Scientist: The target is a KfrB domain-containing protein from Comamonadaceae: MSDATQRAELRKAELKKLQTFASNNDLAIEMADMKTGNYQGRMGVHTDSFITQHVGGRKLVVHDKAIVGRDMQPGMDVKIDYSARRGNQAEVTKLKPIQARGITR

The starting nanobody, numbered sequentially along its chain, is: DVQLVESGGGLVQAGGSLRLSCAASGFTLDGSLMWWGRQAPGKGREWVSGINAYFDYIAYAKSVKGRFTISRDNAKNTLYLQMNNLKPEDTALYYCARINPAFYEVDYWGQGTQVTVSS

Backbone model:
């Protein structure tokens, strides 16, 4: 099995895990529109290749880490703008510190 | 009721090691999103490490990567943080937290266990 084929199979498995996670938590899920997408919200669960973003309305958007960056910290509130891409990278703007919001007991 | 109880803190010299425990009750760690965080005196809470039991995915803050290891024991319903090569700047109240997966927010915090690293 070639390296490219193996990577494609692993990425497909990652996407299936994200779909299952969303279904189990009553969340809608979709891939980011890499041409015109402009998203705002809290970064959520991630896999080796992908990170999700909570964009309101109980909806996750799946981002490719190669395009949005691999060093995002969990729980960051960010804006991701694909229409402002330079080369392969989307424009990412941090909106709040990574400290947790909403503490419930 | 959900409860998180940390233990294993103490006083240790720089370069030393500690293992923290977080005993969970009222829910199952298997299938949960959990964080370790810390709060140094006079500072805000800082995320340290997280474990995503849905995918067995683990992440660390840059300042602790390579020195700290998060793990879980589902049979004991307990989360761990192994801390090696401790530094004075690691001095803090360490706490575990459960993350609500629908909003990716902390919904329960433990009371914390104190770690003090002397030079």
């Amino acid at each position: 099995m070639s390296d490219a084929t193996q990577r494609a199979e692993l990425r497909k498995a990652e996407l299936k895990k994200l779909q299952t996670f969303a279904s189990n938590n009553d969340l809608a899920i979709e891939m980011a529109d890499m041409k015109t997408g402009n998203y705002q919200g809290r970064m959520g669960v991630h896999t080796d290749s992908f990170i999700t973003q909570h964009v309101g309305g109980r909806k996750l958007v799946v981002h490719d880490k190669a395009i949005v960056g691999r060093d995002m910290q969990p729980g960051m509130d960010v804006k991701i703008d694909y229409s402002a891409r330079r080369g392969n990278q989307a424009e990412v703007t941090k909106l709040k510190p990574i400290q947790a919001r909403g503490i419930t007991r | 009721d959900v409860q998180l109880v940390e233990s294993g803190g103490g006083l240790v010299q720089a370069g030393g090691s500690l293992r923290l425990s977080c005993a969970a009750s009222g829910f199952t760690l298997d299938g949960s999103l959990m964080w370790w965080g810390r709060q140094a005196p006079g500072k805000g809470r800082e995320w340290v490490s997280g474990i995503n039991a849905y995918f067995d995915y683990i992440a660390y803050a840059k300042s602790v990567k390579g020195r700290f290891t998060i793990s879980r024991d589902n049979a004991k319903n307990t989360l761990y943080l192994q801390m090696n090569n401790l530094k004075p700047e690691d001095t803090a109240l360490y706490y575990c937290a459960r993350i609500n997966p629908a909003f990716y927010e902390v919904d329960y915090w433990g009371q914390g266990t104190q770690v003090t690293v002397s030079s």

How does it sit?

Colleague: Every structure and outcome here is a computational prediction, with nothing measured at the bench. In CDR2, Y54 rests on target F21, F55 lies among target K17, L18, F21, V45 and T47, and Y57 covers target H46 to D48. In CDR3, P101 meets target F21 and N25, A102 hydrogen-bonds to target H54, Y104 lies across the target's strands, and E105 pairs with target R42. Binder L33, W47 and W109 add further packing.

Scientist: The first step is Y54F/F55R/P101I, at three residues that all touch target F21. Is it likely to harm binding?

Colleague: Yes, likely very harmful. No reliable pose emerges. Putting a charge into a largely hydrophobic patch may be costly, but the three effects can't be separated.

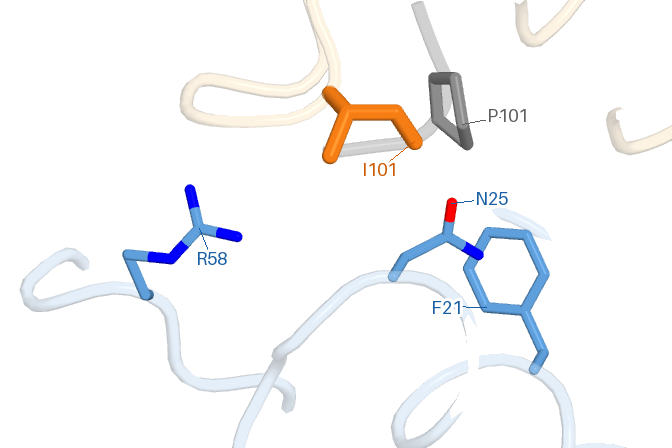
P101I near target F21, N25 and R58, with the old side chain gray, the new one orange and target residues blue. Only one of the repeated predictions is pictured each time, with dashes for its possible hydrogen bonds; the text follows the consensus of the predictions, so the two can differ.

Scientist: E105D shortens the acid that forms a salt bridge with target R42. Does it compromise binding relative to the parent, our best design so far?

Colleague: No, it's predicted to match it, so the parent stays. Aspartate only grazes R42, while binder Y104 picks up target M43. The salt bridge seems dispensable.

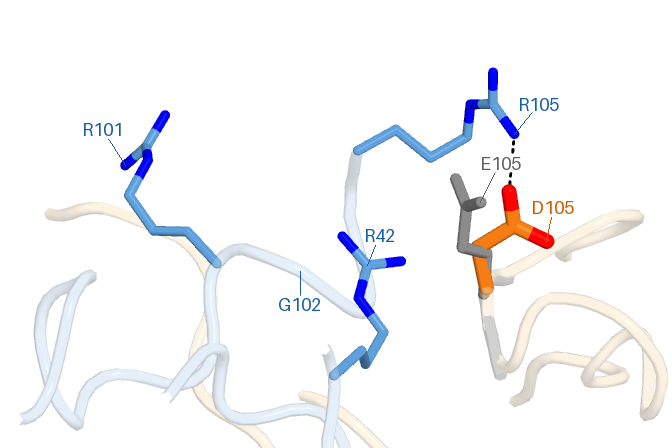
E105D with target R42, R101, G102 and R105.

Scientist: Binder Y108, in CDR3, has no lasting contact with the target. How's binding affected by Y108Q?

Colleague: Hardly at all in the prediction, and it isn't kept. Glutamine doesn't engage the target either, which probably explains the tolerance.

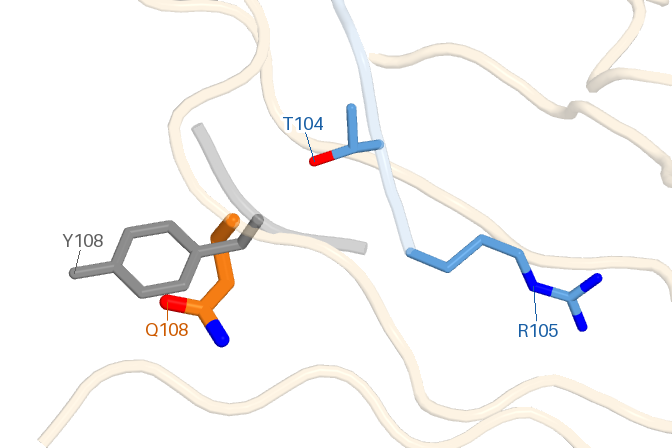
Y108Q with target T104 and R105.

Scientist: F55Y/Y104W/D107Q alters the ring by target L18 and F21, the ring over target G44 and V45, and an acid with no steady partner. Is it predicted to improve on the parent?

Colleague: No, it's a long way backward, with no dependable pose. The larger rings may not fit, though no single mutation can be blamed.

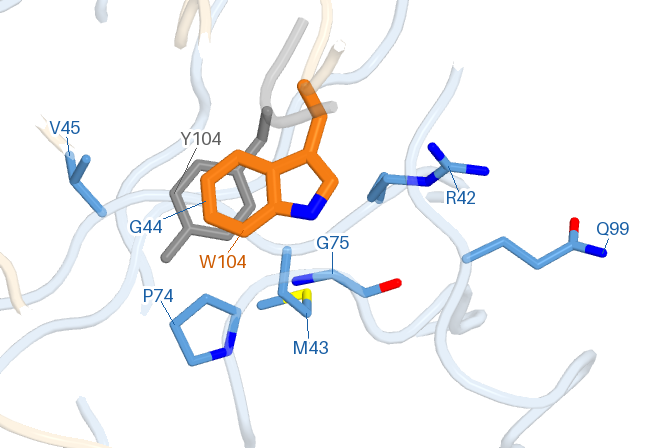
Y104W among target R42, G44, V45, P74 and G75.

Scientist: Binder F103 only brushes target R42, H54 and R58. Is F103T likely to be harmful?

Colleague: No, likely beneficial, and it becomes the parent. Threonine still brushes R42 and H54. Perhaps a bulky, poorly packed ring burdens CDR3, but no new contact explains the gain.

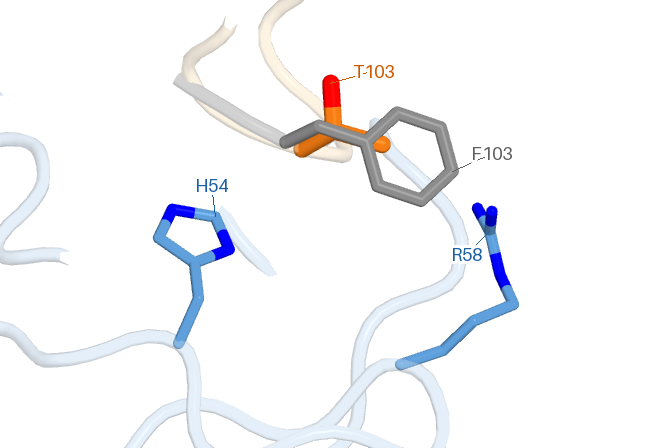
F103T beside target H54 and R58.

Scientist: P101V replaces the proline lying against target F21 and N25. Does it compromise binding?

Colleague: Yes, predicted binding is weaker, and the pose becomes uncertain. Valine is also small and hydrophobic, so proline's shape or its restraint on the backbone may be what counts.

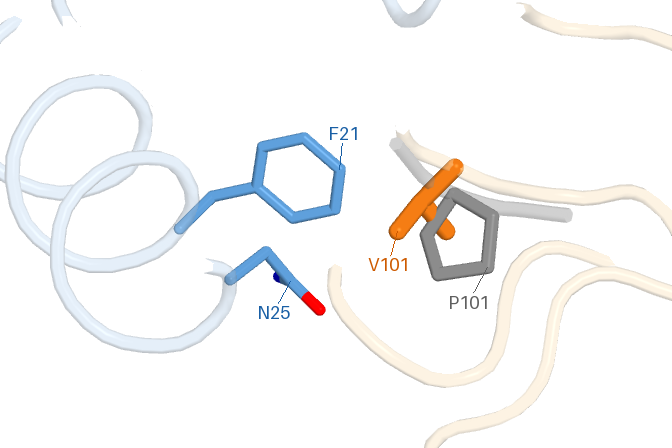
P101V beside target F21 and N25.

Scientist: Binder Y104 spans target R42 through V45, plus H54, P74 and G75. How's binding affected by Y104Q?

Colleague: Very negatively, by the prediction, which gives no convincing placement. Glutamine can form hydrogen bonds, but probably can't replace a broad, flat ring against these strands.

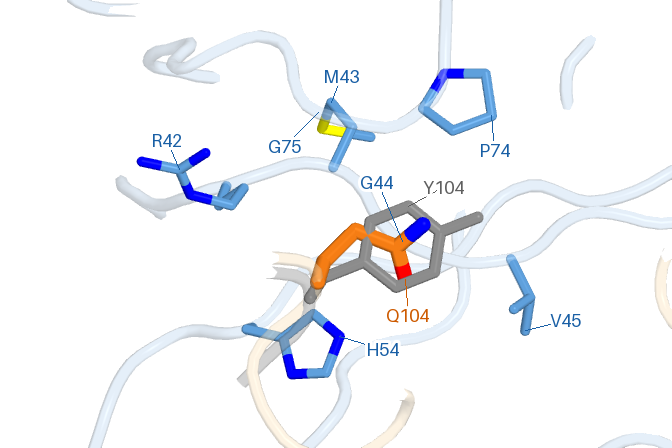
Y104Q among target R42 to V45, H54, P74 and G75.

Scientist: Binder Y54 touches target F21, A102's backbone bonds to target H54, and T103 skims target R42 and H54. Is Y54L/A102V/T103W predicted to be an improvement?

Colleague: No, a major setback, without a trustworthy pose. Crowding in CDR3 or loss of the CDR2 ring could each contribute.

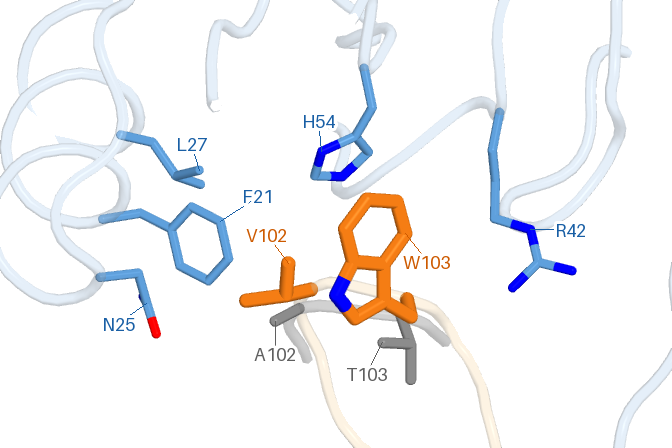
A102V/T103W near target F21, N25, R42 and H54, with the old binder overlaid on the new pose.

Scientist: Binder Y57 lies along target H46, T47 and D48 and hydrogen-bonds to target K65. Is Y57L likely to harm binding?

Colleague: No, likely neutral, and tyrosine stays. The pose shifts, putting leucine on target K17, L18 and F21. Binder Y54 leaves F21, F55 trades target K17 for T20, and A59 reaches target H46. The new packing may offset the losses.

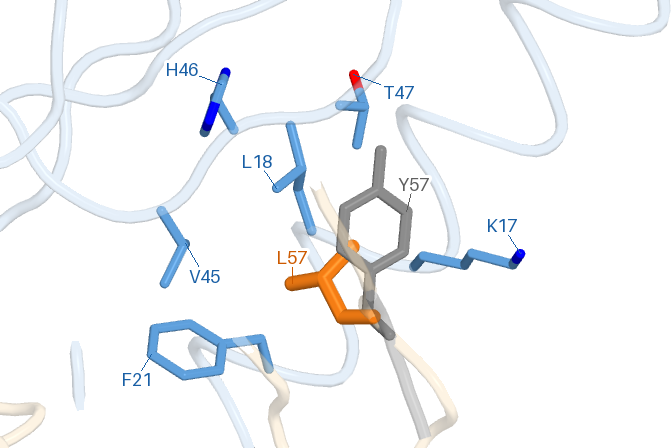
Y57L with target K17, L18, F21, H46 and T47, with the old binder overlaid on the new pose.

Scientist: Binder N52, in CDR2, just grazes target V45. Does N52D compromise binding?

Colleague: No, it's a predicted improvement and is carried forward. Aspartate also just grazes V45, but binder Y54 gains packing and a backbone hydrogen bond with target K17, and Y57 bonds to target H46. Binder L33 and Y57 lose some packing. The benefit looks indirect, perhaps through how CDR2 settles.

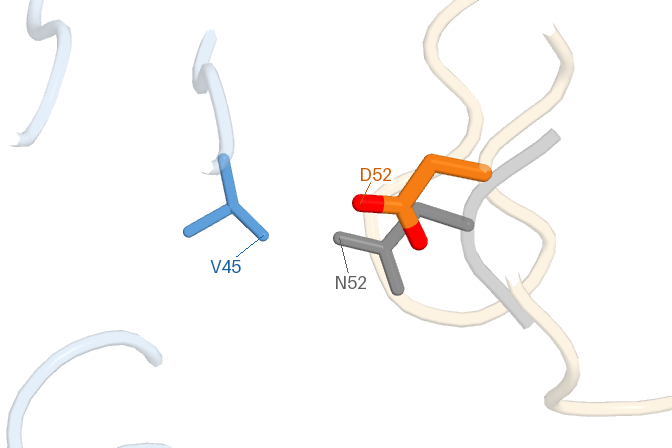
N52D beside target V45.

Scientist: Binder E105 now lies against target R42 and R101, keeping its salt bridge to R42. How's binding affected by E105R?

Colleague: Positively, in the prediction, so this is the new parent. Arginine packs against R42, although its charge sits near both target arginines. Guanidinium groups can stack despite like charges, which might help, but the contacts don't really explain the gain.

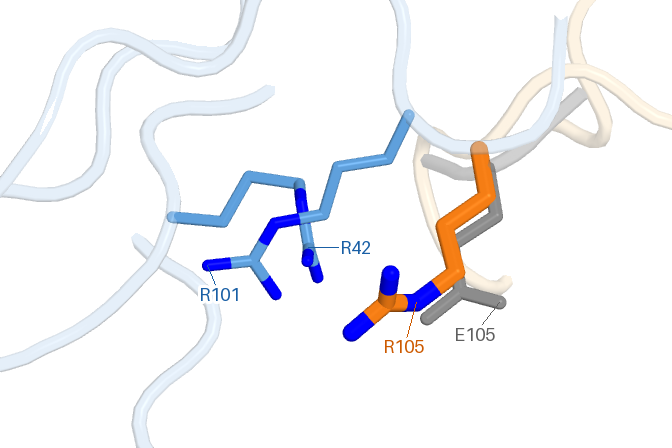
E105R with target R42 and R101.

Scientist: A53G/A59E/T103S changes two CDR2 alanines without steady contacts and the threonine skimming target R42 and H54. Is it predicted to improve on the parent?

Colleague: Yes, and all three are kept. E59 forms a salt bridge with the target's R105, G53 has no steady partner, and S103 skims the same residues. Binder L33, W35 and Y57 gain packing on target V45, I103 and T47 respectively, while W47 leaves target Q73 and P74 and Y57 loses its bond to H46. The bridge is a plausible contributor, but nothing isolates it.

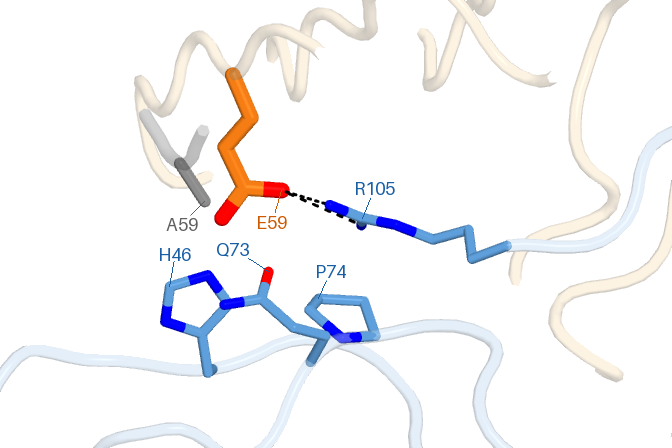
A59E with target H46, Q73, P74 and R105.

Scientist: Binder Y104 now covers target R42, G44, V45, P74 and G75, with a backbone hydrogen bond to R42. Is Y104F likely to be harmful?

Colleague: Yes, likely very harmful. Phenylalanine keeps that packing and adds target M43 and H54, but the backbone bond disappears and binder V106 leaves target G102. The hydroxyl may help position the loop, although the contacts don't show how.

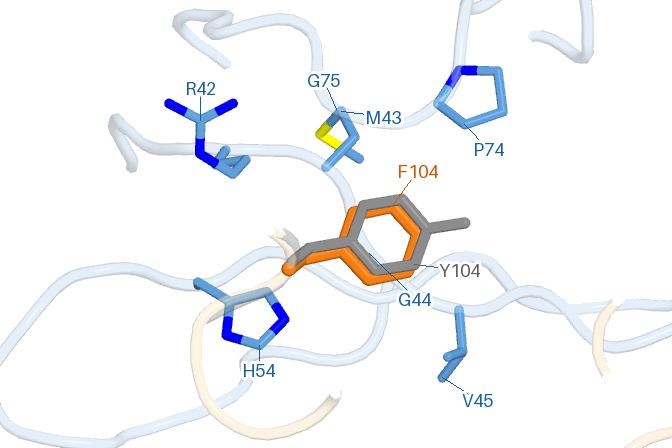
Y104F among target R42 to V45, H54, P74 and G75.

Scientist: D52P/F55Y/Y104F combines that mutation with changes to the aspartate grazing target V45 and the ring among target K17, L18, F21, V45 and T47. Does it compromise binding?

Colleague: Yes, severely, as modelled. In a shifted pose, P52 has no steady contact, Y55 keeps only K17 and F21, and binder Y54 loses its bond to K17. F104 again lacks the bond to target R42. Since Y104F alone is so costly, the others' share is unclear.

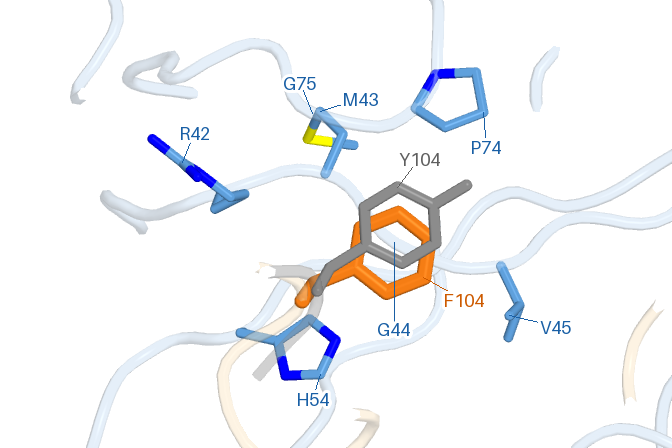
Y104F in the triple variant, with target R42 to V45, H54, P74 and G75.

Scientist: Binder Y54, A102 and Y104 make backbone hydrogen bonds to target K17, H54 and R42 respectively, and both rings pack against the target. How's binding affected by Y54D/A102L/Y104H?

Colleague: Very negatively, the prediction says, and the pose is unresolved. Reduced aromatic surface and extra bulk at binder position 102 are both possible causes.

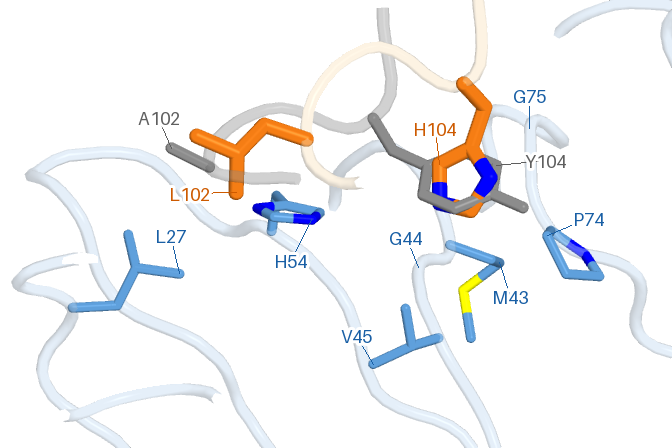
A102L/Y104H near target L27, G44, V45, H54 and P74.

Scientist: Y54T alone replaces the tyrosine resting on target K17 and F21. Is it predicted to be an improvement?

Colleague: No, it falls far behind. The pose shifts, and threonine keeps neither the packing nor the backbone bond to K17. It is probably too short to cover this helix as a ring does.

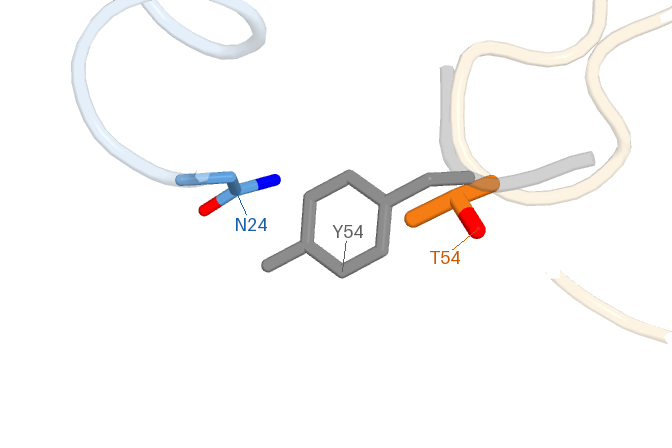
Y54T with target N24, with the old binder overlaid on the new pose.

Scientist: P101L puts a longer side chain where proline meets target F21 and N25. Is it likely to harm binding?

Colleague: Yes, likely by a wide margin. Leucine holds F21 but loses N25, and binder L33 and V106 lose target V45 and G102. As with valine, hydrophobicity seems no substitute for proline's compact, rigid ring.

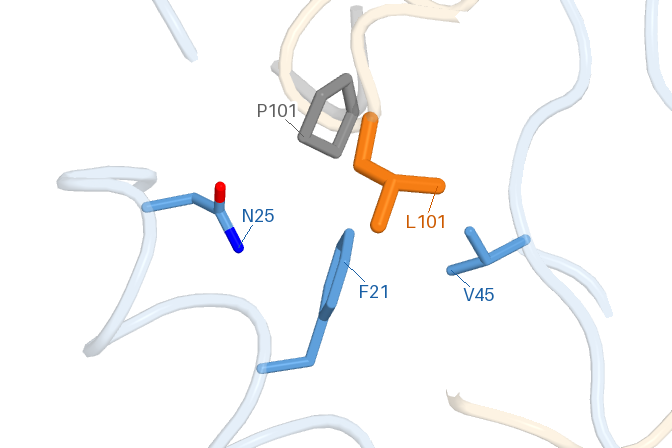
P101L with target F21, N25 and V45.

Scientist: The binder's R105 lies against target R42, close to its like charge. Does R105Y compromise binding?

Colleague: Yes, predicted binding drops sharply. Tyrosine still packs against R42, but binder Y57 loses a hydrogen bond to target D48, and packing elsewhere rearranges. Arginine's reach or flexibility may matter, though the local contacts leave the reason open.

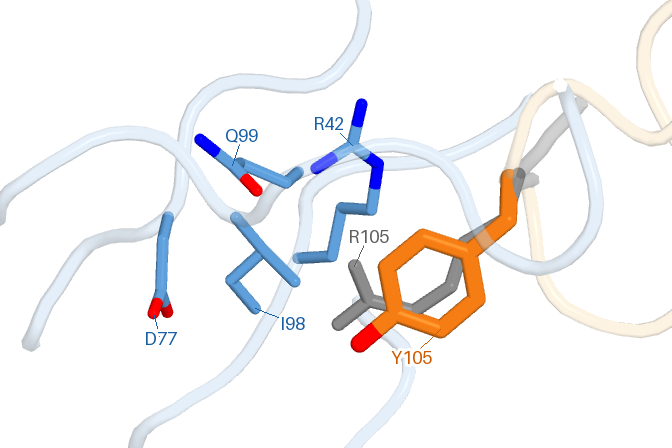
Binder R105Y with target R42, D77, I98 and Q99.

Scientist: In this parent, Y57 rests on target H46 and T47 and hydrogen-bonds to both the backbone and side chain of target D48. How's binding affected by Y57L here?

Colleague: Negatively, in the prediction. Leucine touches all three residues but can't make those bonds. The pose shifts, and binder P101 loses target N25. The same mutation is neutral in the earlier parent, perhaps because that one has no D48 bonds to lose and leucine finds other packing there.

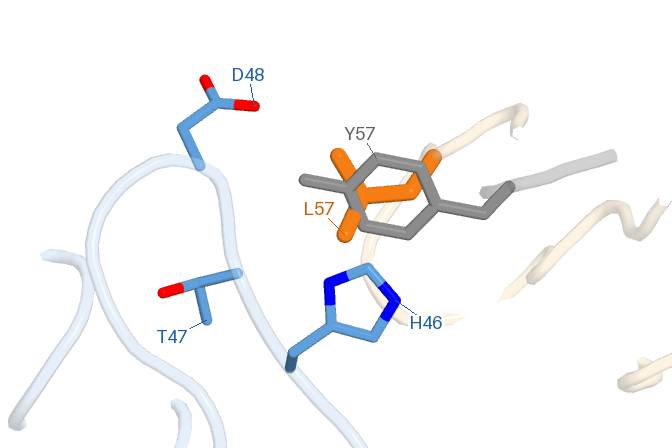
Y57L beside target H46, T47 and D48.

Scientist: Which design ranks highest overall?

Colleague: The one carrying N52D/A53G/A59E/F103S/E105R. It has a confidently modelled interface and is predicted to bind far better than the start: DVQLVESGGGLVQAGGSLRLSCAASGFTLDGSLMWWGRQAPGKGREWVSGIDGYFDYIEYAKSVKGRFTISRDNAKNTLYLQMNNLKPEDTALYYCARINPASYRVDYWGQGTQVTVSS

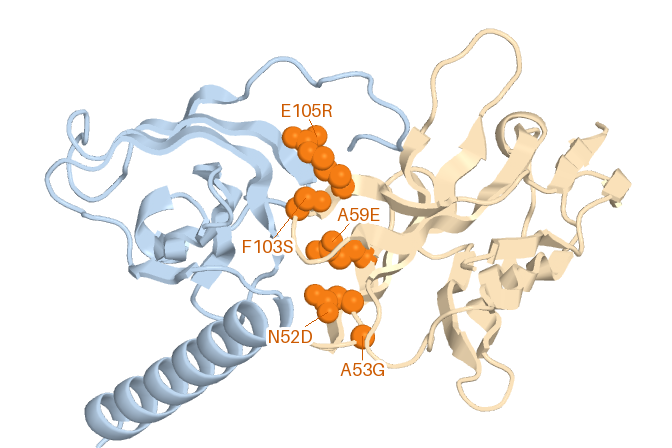
The whole final complex, with the target pale blue, the binder pale orange and side chains that differ from the start as orange spheres.

Scientist: What does this target want from a binder?

Colleague: The predictions favor aromatic packing on two surfaces. On the target helix bearing K17 and F21, they favor binder Y54 and F55, with proline at 101, although F55 is never changed alone. On the target strands around G44 and V45, they favor tyrosine specifically at binder 104, while nearby A102 bonds through its backbone to target H54.

Around that core, they favor binder Y57 for hydrogen bonds to target D48, aspartate at 52, a small polar residue at 103, and arginine at 105 despite the like charge of target R42. Binder E59, paired with the target's R105, is supported only in combination with G53 and S103.

They argue against shrinking binder Y54, replacing P101 with an aliphatic side chain, putting tyrosine at 105, or altering Y104, even by just its hydroxyl.